# A nanobody against acyl carrier protein

The target is acyl carrier protein from Actinomycetes.

Target sequence: MPELTLEDHSRIKKIVCGVLEVDPDGLTDTDGFEDHGIDSVKAIEIITILEDELDITIDLAELERITNLERVYEIVATAR

Starting nanobody, numbered sequentially like the target: EVQLVESGGGLVQAGGSLRLSCVASGIDISLSHMAWYRQPPGNERDWVATITPKRTIYADSVKGRFTVSRDNAKNTLYLQMNSLEPEDTATYYCWDIRRRIWGQGTLVTVSS

In silico complex, binder last:
Amino acid sequence: MPELTLEDHSRIKKIVCGVLEVDPDGLTDTDGFEDHGIDSVKAIEIITILEDELDITIDLAELERITNLERVYEIVATAR
Amino acid sequence: EVQLVESGGGLVQAGGSLRLSCVASGIDISLSHMAWYRQPPGNERDWVATITPKRTIYADSVKGRFTVSRDNAKNTLYLQMNSLEPEDTATYYCWDIRRRIWGQGTLVTVSS
């Protein structure tokens, strides 16, 4: 599988932090999104914005894995 | 300046149908991430559906009864509501996800 570039990681993080309304500098890859107000609707927003921005299709079964940045990176890498 | 204006609400009997409109200005809805929400009387807003350039996703409670569509020529988002139930009574709002802008809402009342 192609690995994500440093630029991909930065872009994904910006999208996630935008939806969660958190400062990217304050979010580590393993910080749980539940501490930042994630819910199923915000997870849908993250997935659909990523699909559009990166021109990929993400299986909606992945909604349950929108739990921290590390998982989001894995999801995008797999969907490419 | 971005504005969203909902219309089409009213009183309808259970089992009936109604189509809501959300007319957008200042944005191109064909490229936008949009959602419908509803607020039942005395309750918080509940998500109804999301539409993006790639897909449409519905809450389980409305799946199969409600359909979201766009008319790009009119820059308008629609919510077609069929098989209405009294539990669908709410003020319905459209929402621009990325710009975080609400419309003013349109009231739907479903009588038994």

All structures and binding changes here are computed predictions, not laboratory measurements.

## I57V and R100H

Q: Does the I57V, R100H variant hold the target as well as the starting design?

A: No, it is predicted to hold far less well. Originally, binder I57 in CDR2 packs against target I44 and L60, and R100 in CDR3 forms a salt bridge with target E21. The variant has no reliable pose, and either mutation could be responsible.

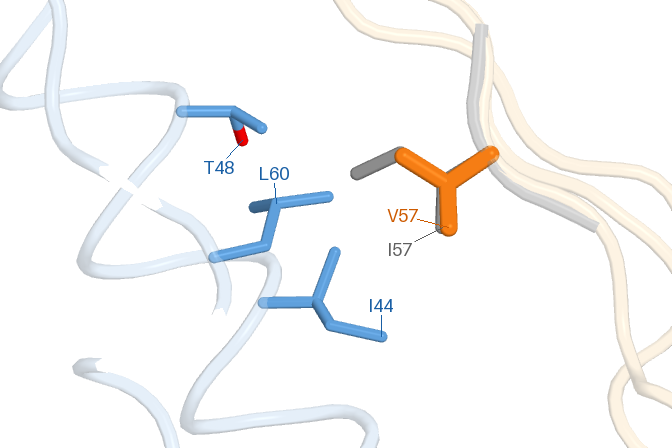
I57V on the earlier pose near target I44, T48 and L60, with the old side chain gray, the new orange and target residues blue. These views use one predicted model apiece and draw its polar contacts as dashes; only those that persist from model to model count as bonds in the text.

## T52L and R98N

Q: True or false: T52L with R98N would boost affinity.

A: False; predicted affinity drops sharply. Binder T52 in CDR2 normally touches target T48, while R98 in CDR3 lies against target I49 and pairs with E53. Leucine adds bulk and asparagine removes a charge, but without a dependable pose the cause stays open.

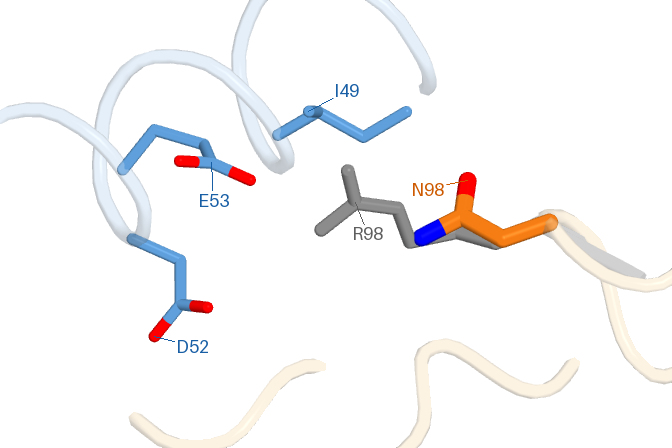
R98N on the earlier pose near target I49, D52 and E53.

## R55F and R98H

Q: Would you keep or drop the R55F, R98H variant?

A: Drop it; predicted binding suffers badly. Binder R55 in CDR2 packs against target T48 and L60, forms a salt bridge with E51 and hydrogen-bonds to the I58 backbone. Phenylalanine can make neither polar contact, and H98 is probably too short and weakly charged for target E53. No convincing pose emerges.

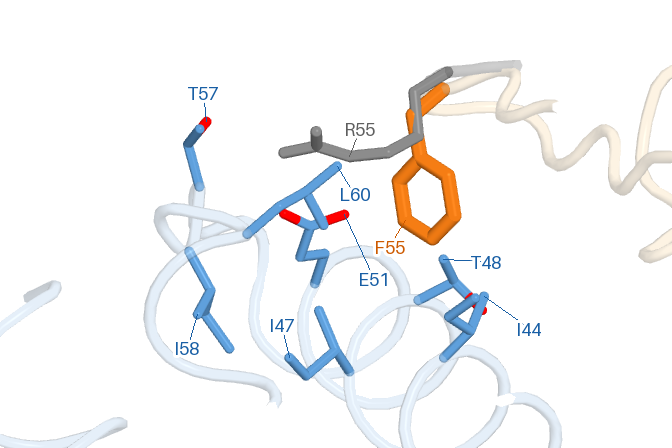
R55F on the earlier pose near target T48, E51, I58 and L60.

## I97D

Q: Could I97D weaken the interaction?

A: Yes, it likely weakens it greatly. Binder I97 in CDR3 rests against target E45, so aspartate would put two negative charges together. Repulsion may explain why the variant cannot be placed with confidence.

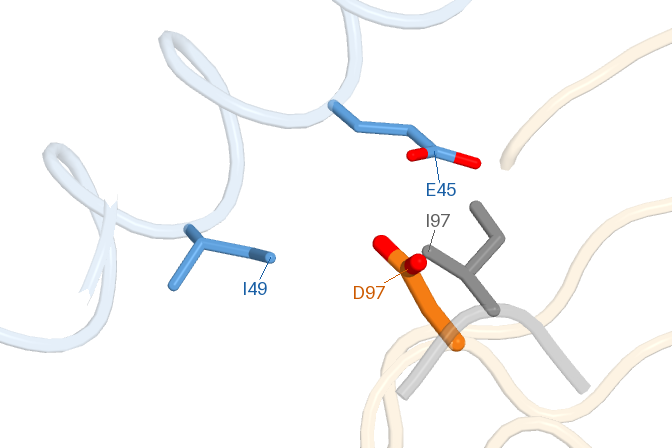
I97D near target E45 and I49.

## K54Q and R55K

Q: How does binding shift, if at all, with K54Q and R55K?

A: It is predicted to shift far downward, leaving no reliable pose. Binder K54 in CDR2 normally packs against target E51 and forms a salt bridge with D55. Glutamine lacks that charge, while lysine at 55 stays positive but offers fewer hydrogen bonds than arginine.

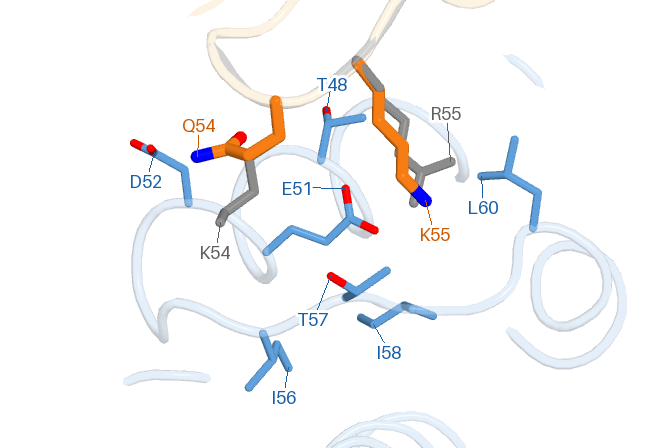
K54Q and R55K on the earlier pose near target E51, D52 and I58.

## R100G

Q: Does the R100G variant hold on as well as before?

A: No, its predicted hold is far weaker, and its pose is uncertain. Glycine removes the side chain that pairs with target E21, suggesting that this salt bridge matters, though added loop flexibility could contribute.

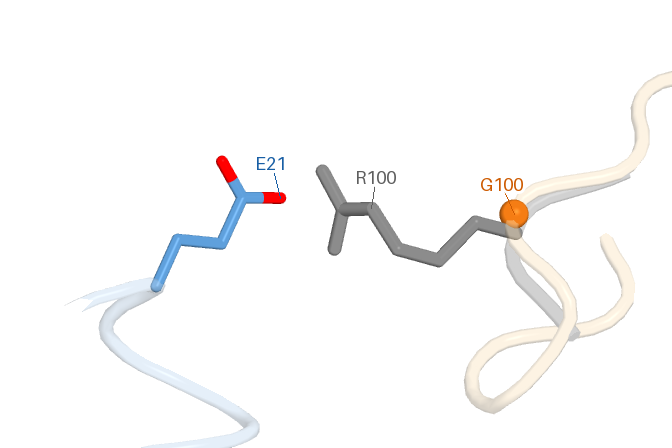
R100G on the earlier pose near target E21.

## R55S

Q: True or false: R55S would boost affinity.

A: False; computed affinity falls steeply, and no trustworthy pose remains. Serine is probably too short to reach target E51, L60 and the I58 backbone. This single mutation points to binder R55 as an anchor.

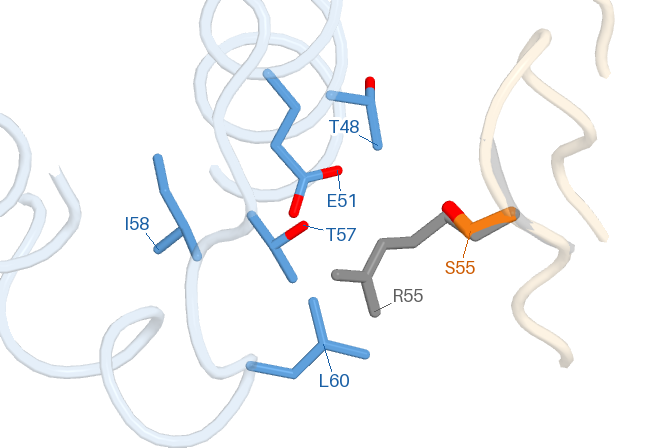
R55S on the earlier pose near target T48, E51, I58 and L60.

## I57H

Q: Would you keep or drop I57H?

A: Drop it; predicted binding suffers. Histidine still touches target L60 but loses I44, and the pose shifts. Binder H33, T52 and K54 each lose a contact, while Y37 and I97 each gain one. A polar ring seems a poorer match for this hydrophobic patch.

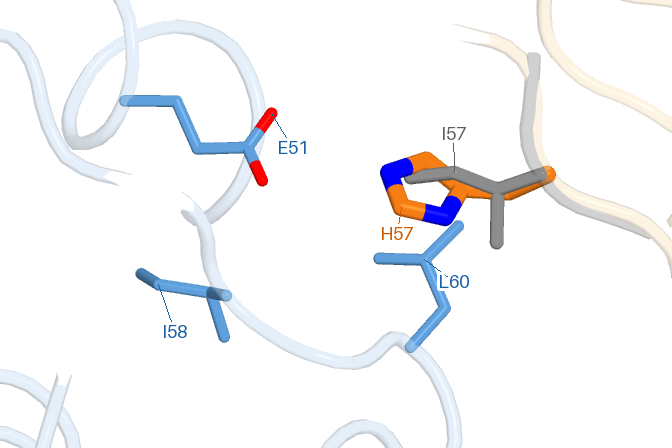
I57H near target E51, I58 and L60, with the old binder laid onto the new pose.

## I97L and R98K

Q: Could I97L with R98K weaken the interaction?

A: Yes, it likely does. Binder L97 leaves target E45 and only grazes T48. K98 gives up target I49 and E53 for a salt bridge with D52. Charge and hydrophobicity are conserved, so side-chain shape appears to matter at one or both positions.

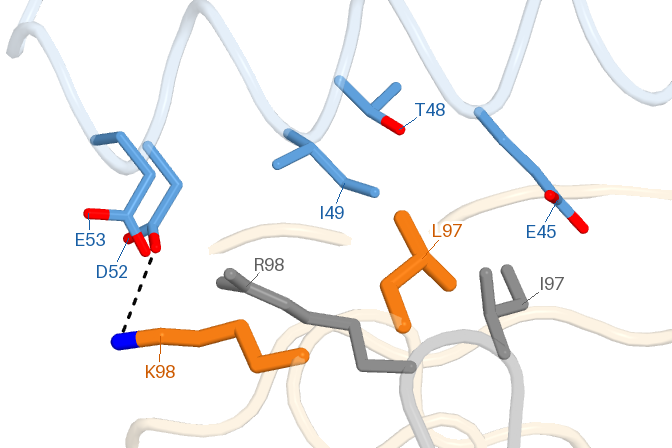
I97L and R98K near target E45, T48, I49, D52 and E53.

## K54L and R55N

Q: How does binding shift with K54L and R55N?

A: It shifts far downward in the prediction, with no dependable pose. Both replacements are neutral, so the likely cost is the salt bridges to target D55 and E51.

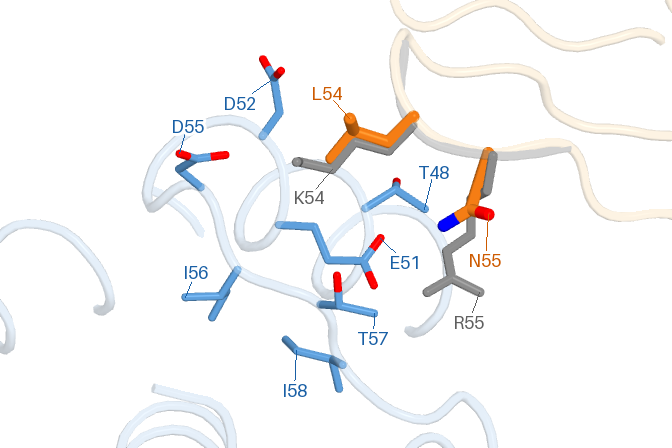
K54L and R55N on the earlier pose near target E51, D55 and I58.

## R98E and R100N

Q: Does the R98E, R100N variant hold on as well as before?

A: No, it is expected to hold less well. The pose is uncertain, but binder E98 would bring a negative charge toward target E53, and N100 cannot form a salt bridge with target E21. The starting design remains the best design so far.

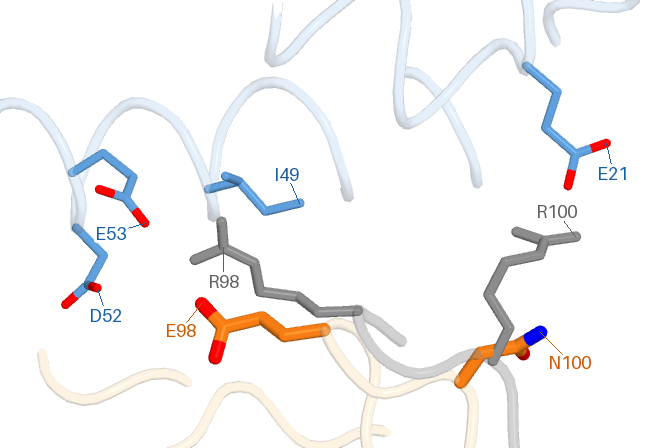
R98E and R100N near target E21, I49, D52 and E53.

## D28I and I97V

Q: True or false: D28I with I97V would boost affinity.

A: True, predicted affinity rises greatly, making this the best design so far. Binder position 28 in CDR1 makes no lasting target contact before or after, and V97 packs against target E45 as isoleucine did. Binder R100 adds packing against target E21 and a hydrogen bond to the G18 backbone.

The smaller valine may let CDR3 settle, or losing a negative charge may suit this acidic target. Neither mutation can be credited alone, and both carry forward.

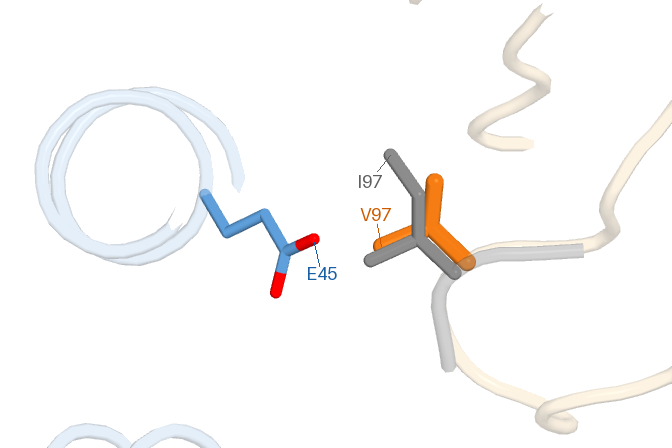
I97V near target E45.

## H33I and P53R

Q: Would you keep or drop the H33I, P53R variant?

A: Drop it; modelled binding suffers. In CDR1, binder I33 still touches target T48 and I49 but replaces histidine's hydrogen bond to D52 with packing. In CDR2, R53 forms a salt bridge with target D52, which proline only brushed. Binder K54, R55 and I57 each lose a packing contact, and these losses may outweigh the gains.

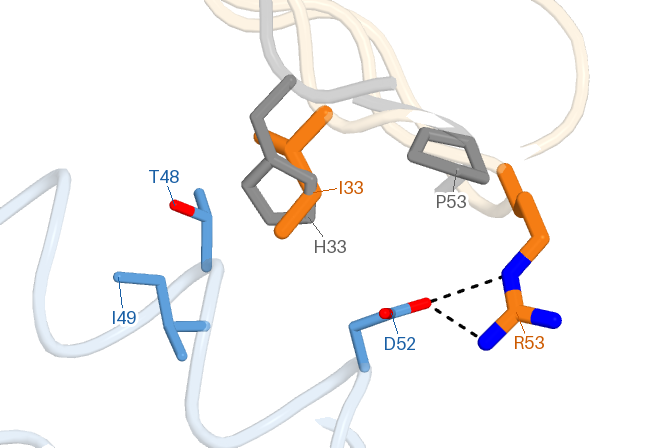
H33I and P53R near target T48, I49 and D52.

## R100K

Q: Could R100K weaken the interaction?

A: Unlikely; it should strengthen it. Lysine keeps the packing and salt bridge with target E21 but loses the hydrogen bond to the G18 backbone, so the contacts do not explain the gain. R100K joins D28I and I97V in the best design so far.

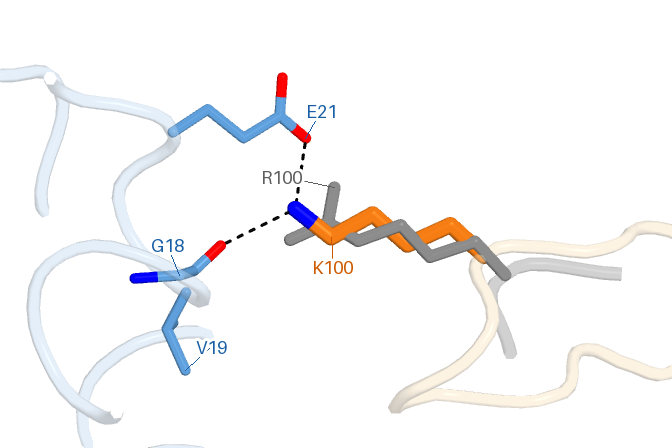
R100K near target G18, V19 and E21.

## V97T

Q: How does binding shift with V97T?

A: It is predicted to shift downward. Threonine resembles valine in shape and still packs against target E45, so the contacts offer no explanation. Its hydroxyl may be costly to bury where a methyl group sat.

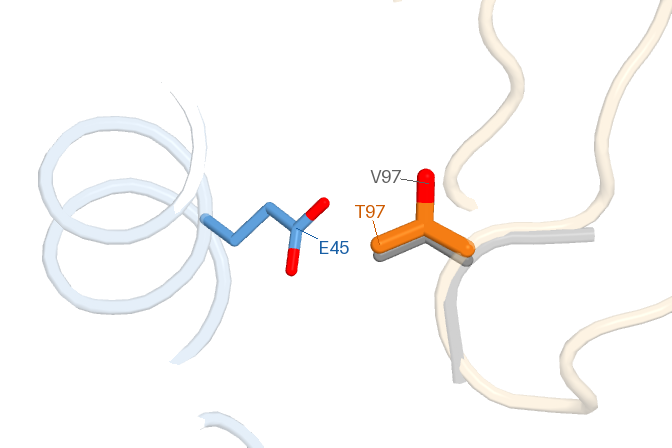
V97T near target E45.

## K54Y

Q: Does the K54Y variant hold on as well as before?

A: No, its modelled hold is much weaker. Lysine packs against target E51 and D52 and forms a salt bridge with D55. Tyrosine touches D52 and D55 and hydrogen-bonds to D55, but loses E51, while binder T52 and R55 lose their packing on target T48. A neutral ring seems a poor substitute for a positive charge among these acids.

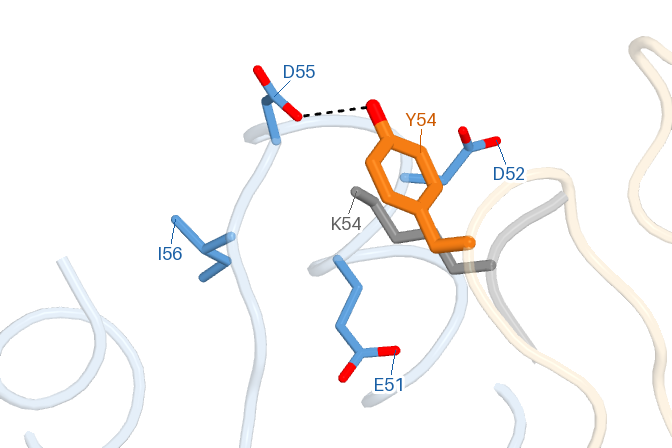
K54Y near target E51, D52, D55 and I56.

## K100L

Q: True or false: K100L would boost affinity.

A: False; predicted affinity drops sharply. Lysine's packing and salt bridge with target E21 vanish, and leucine finds no stable partner. Together with R100G, this suggests that binder position 100 needs a positive charge.

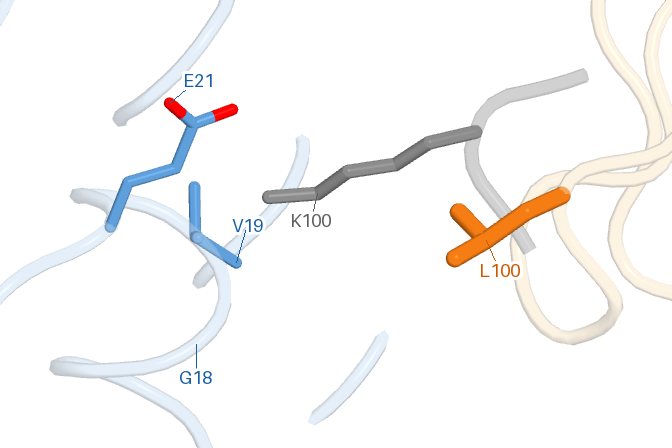
K100L near target G18, V19 and E21.

## P53R

Q: Would you keep or drop P53R on its own?

A: Drop it; predicted binding suffers greatly. This time arginine only skims target D52, as proline does. Binder T52 loses its packing on target T48, and K54 its packing on E51 and D52. Both P53R variants disturb neighboring contacts, so proline may hold CDR2 in shape.

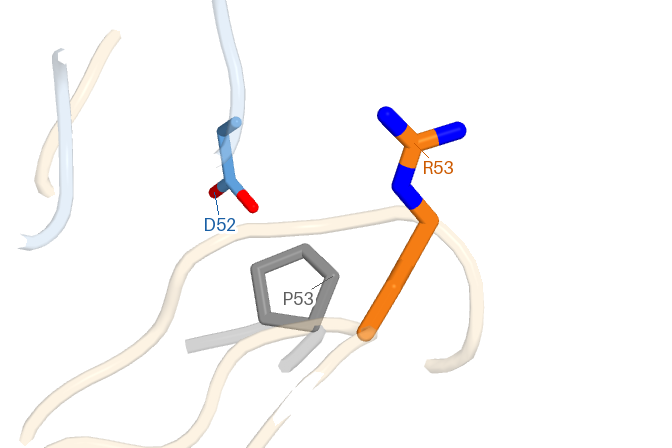
P53R near target D52.

## I57V and R98S

Q: Could I57V with R98S weaken the interaction?

A: Yes, it likely weakens it a great deal. Binder V57 keeps its contacts with target I44 and L60, whereas S98 loses both I49 and the salt bridge with E53. That makes R98S the likelier cause, though neither mutation is tested alone.

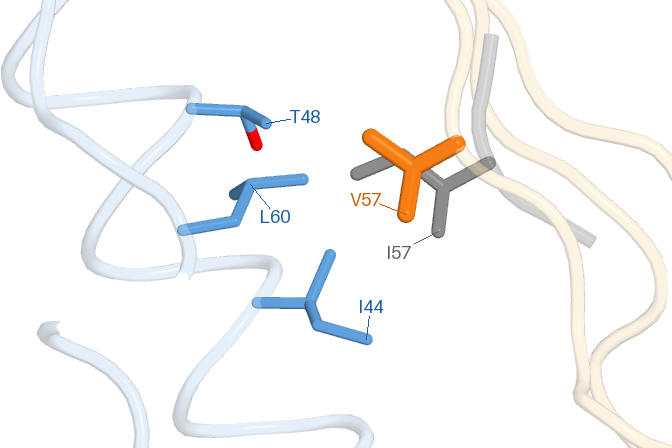
I57V near target I44, T48 and L60.

## What this target wants from a binder

The best design overall carries D28I, I97V and R100K. It is predicted to bind far better than the starting design, with a confidently modelled interface.

Final sequence: EVQLVESGGGLVQAGGSLRLSCVASGIIISLSHMAWYRQPPGNERDWVATITPKRTIYADSVKGRFTVSRDNAKNTLYLQMNSLEPEDTATYYCWDVRRKIWGQGTLVTVSS

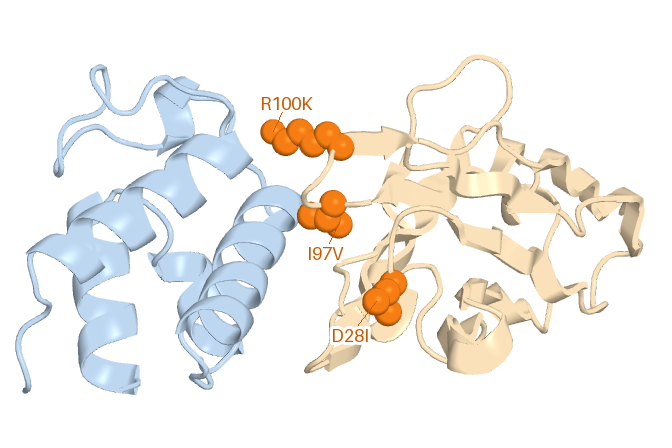
The final complex, with the target pale blue, the binder pale orange and side chains that differ from the start as orange spheres.

The predictions favor long, positive side chains facing the target's acids: binder K54 for target D55, R55 for E51, R98 for E53 and K100 for E21. Lysine beats arginine at 100. Every variant replacing arginine at 55 or 98 fares worse, although 98 is never changed alone.

Between these charges, the predictions favor close packing: binder I57 on target I44 and L60, and a small, nonpolar V97 against target E45. Binder H33 and T52 cover target T48, with H33 also reaching I49 and D52. Framework W47 rests on target V41 and I44 but is never varied. Binder I28 is worth retaining, though its own contribution is unknown.

The predictions argue against removing the four positive charges, placing polar or acidic side chains at binder position 97, putting histidine at 57, or trading P53 for arginine, even with a target acid nearby.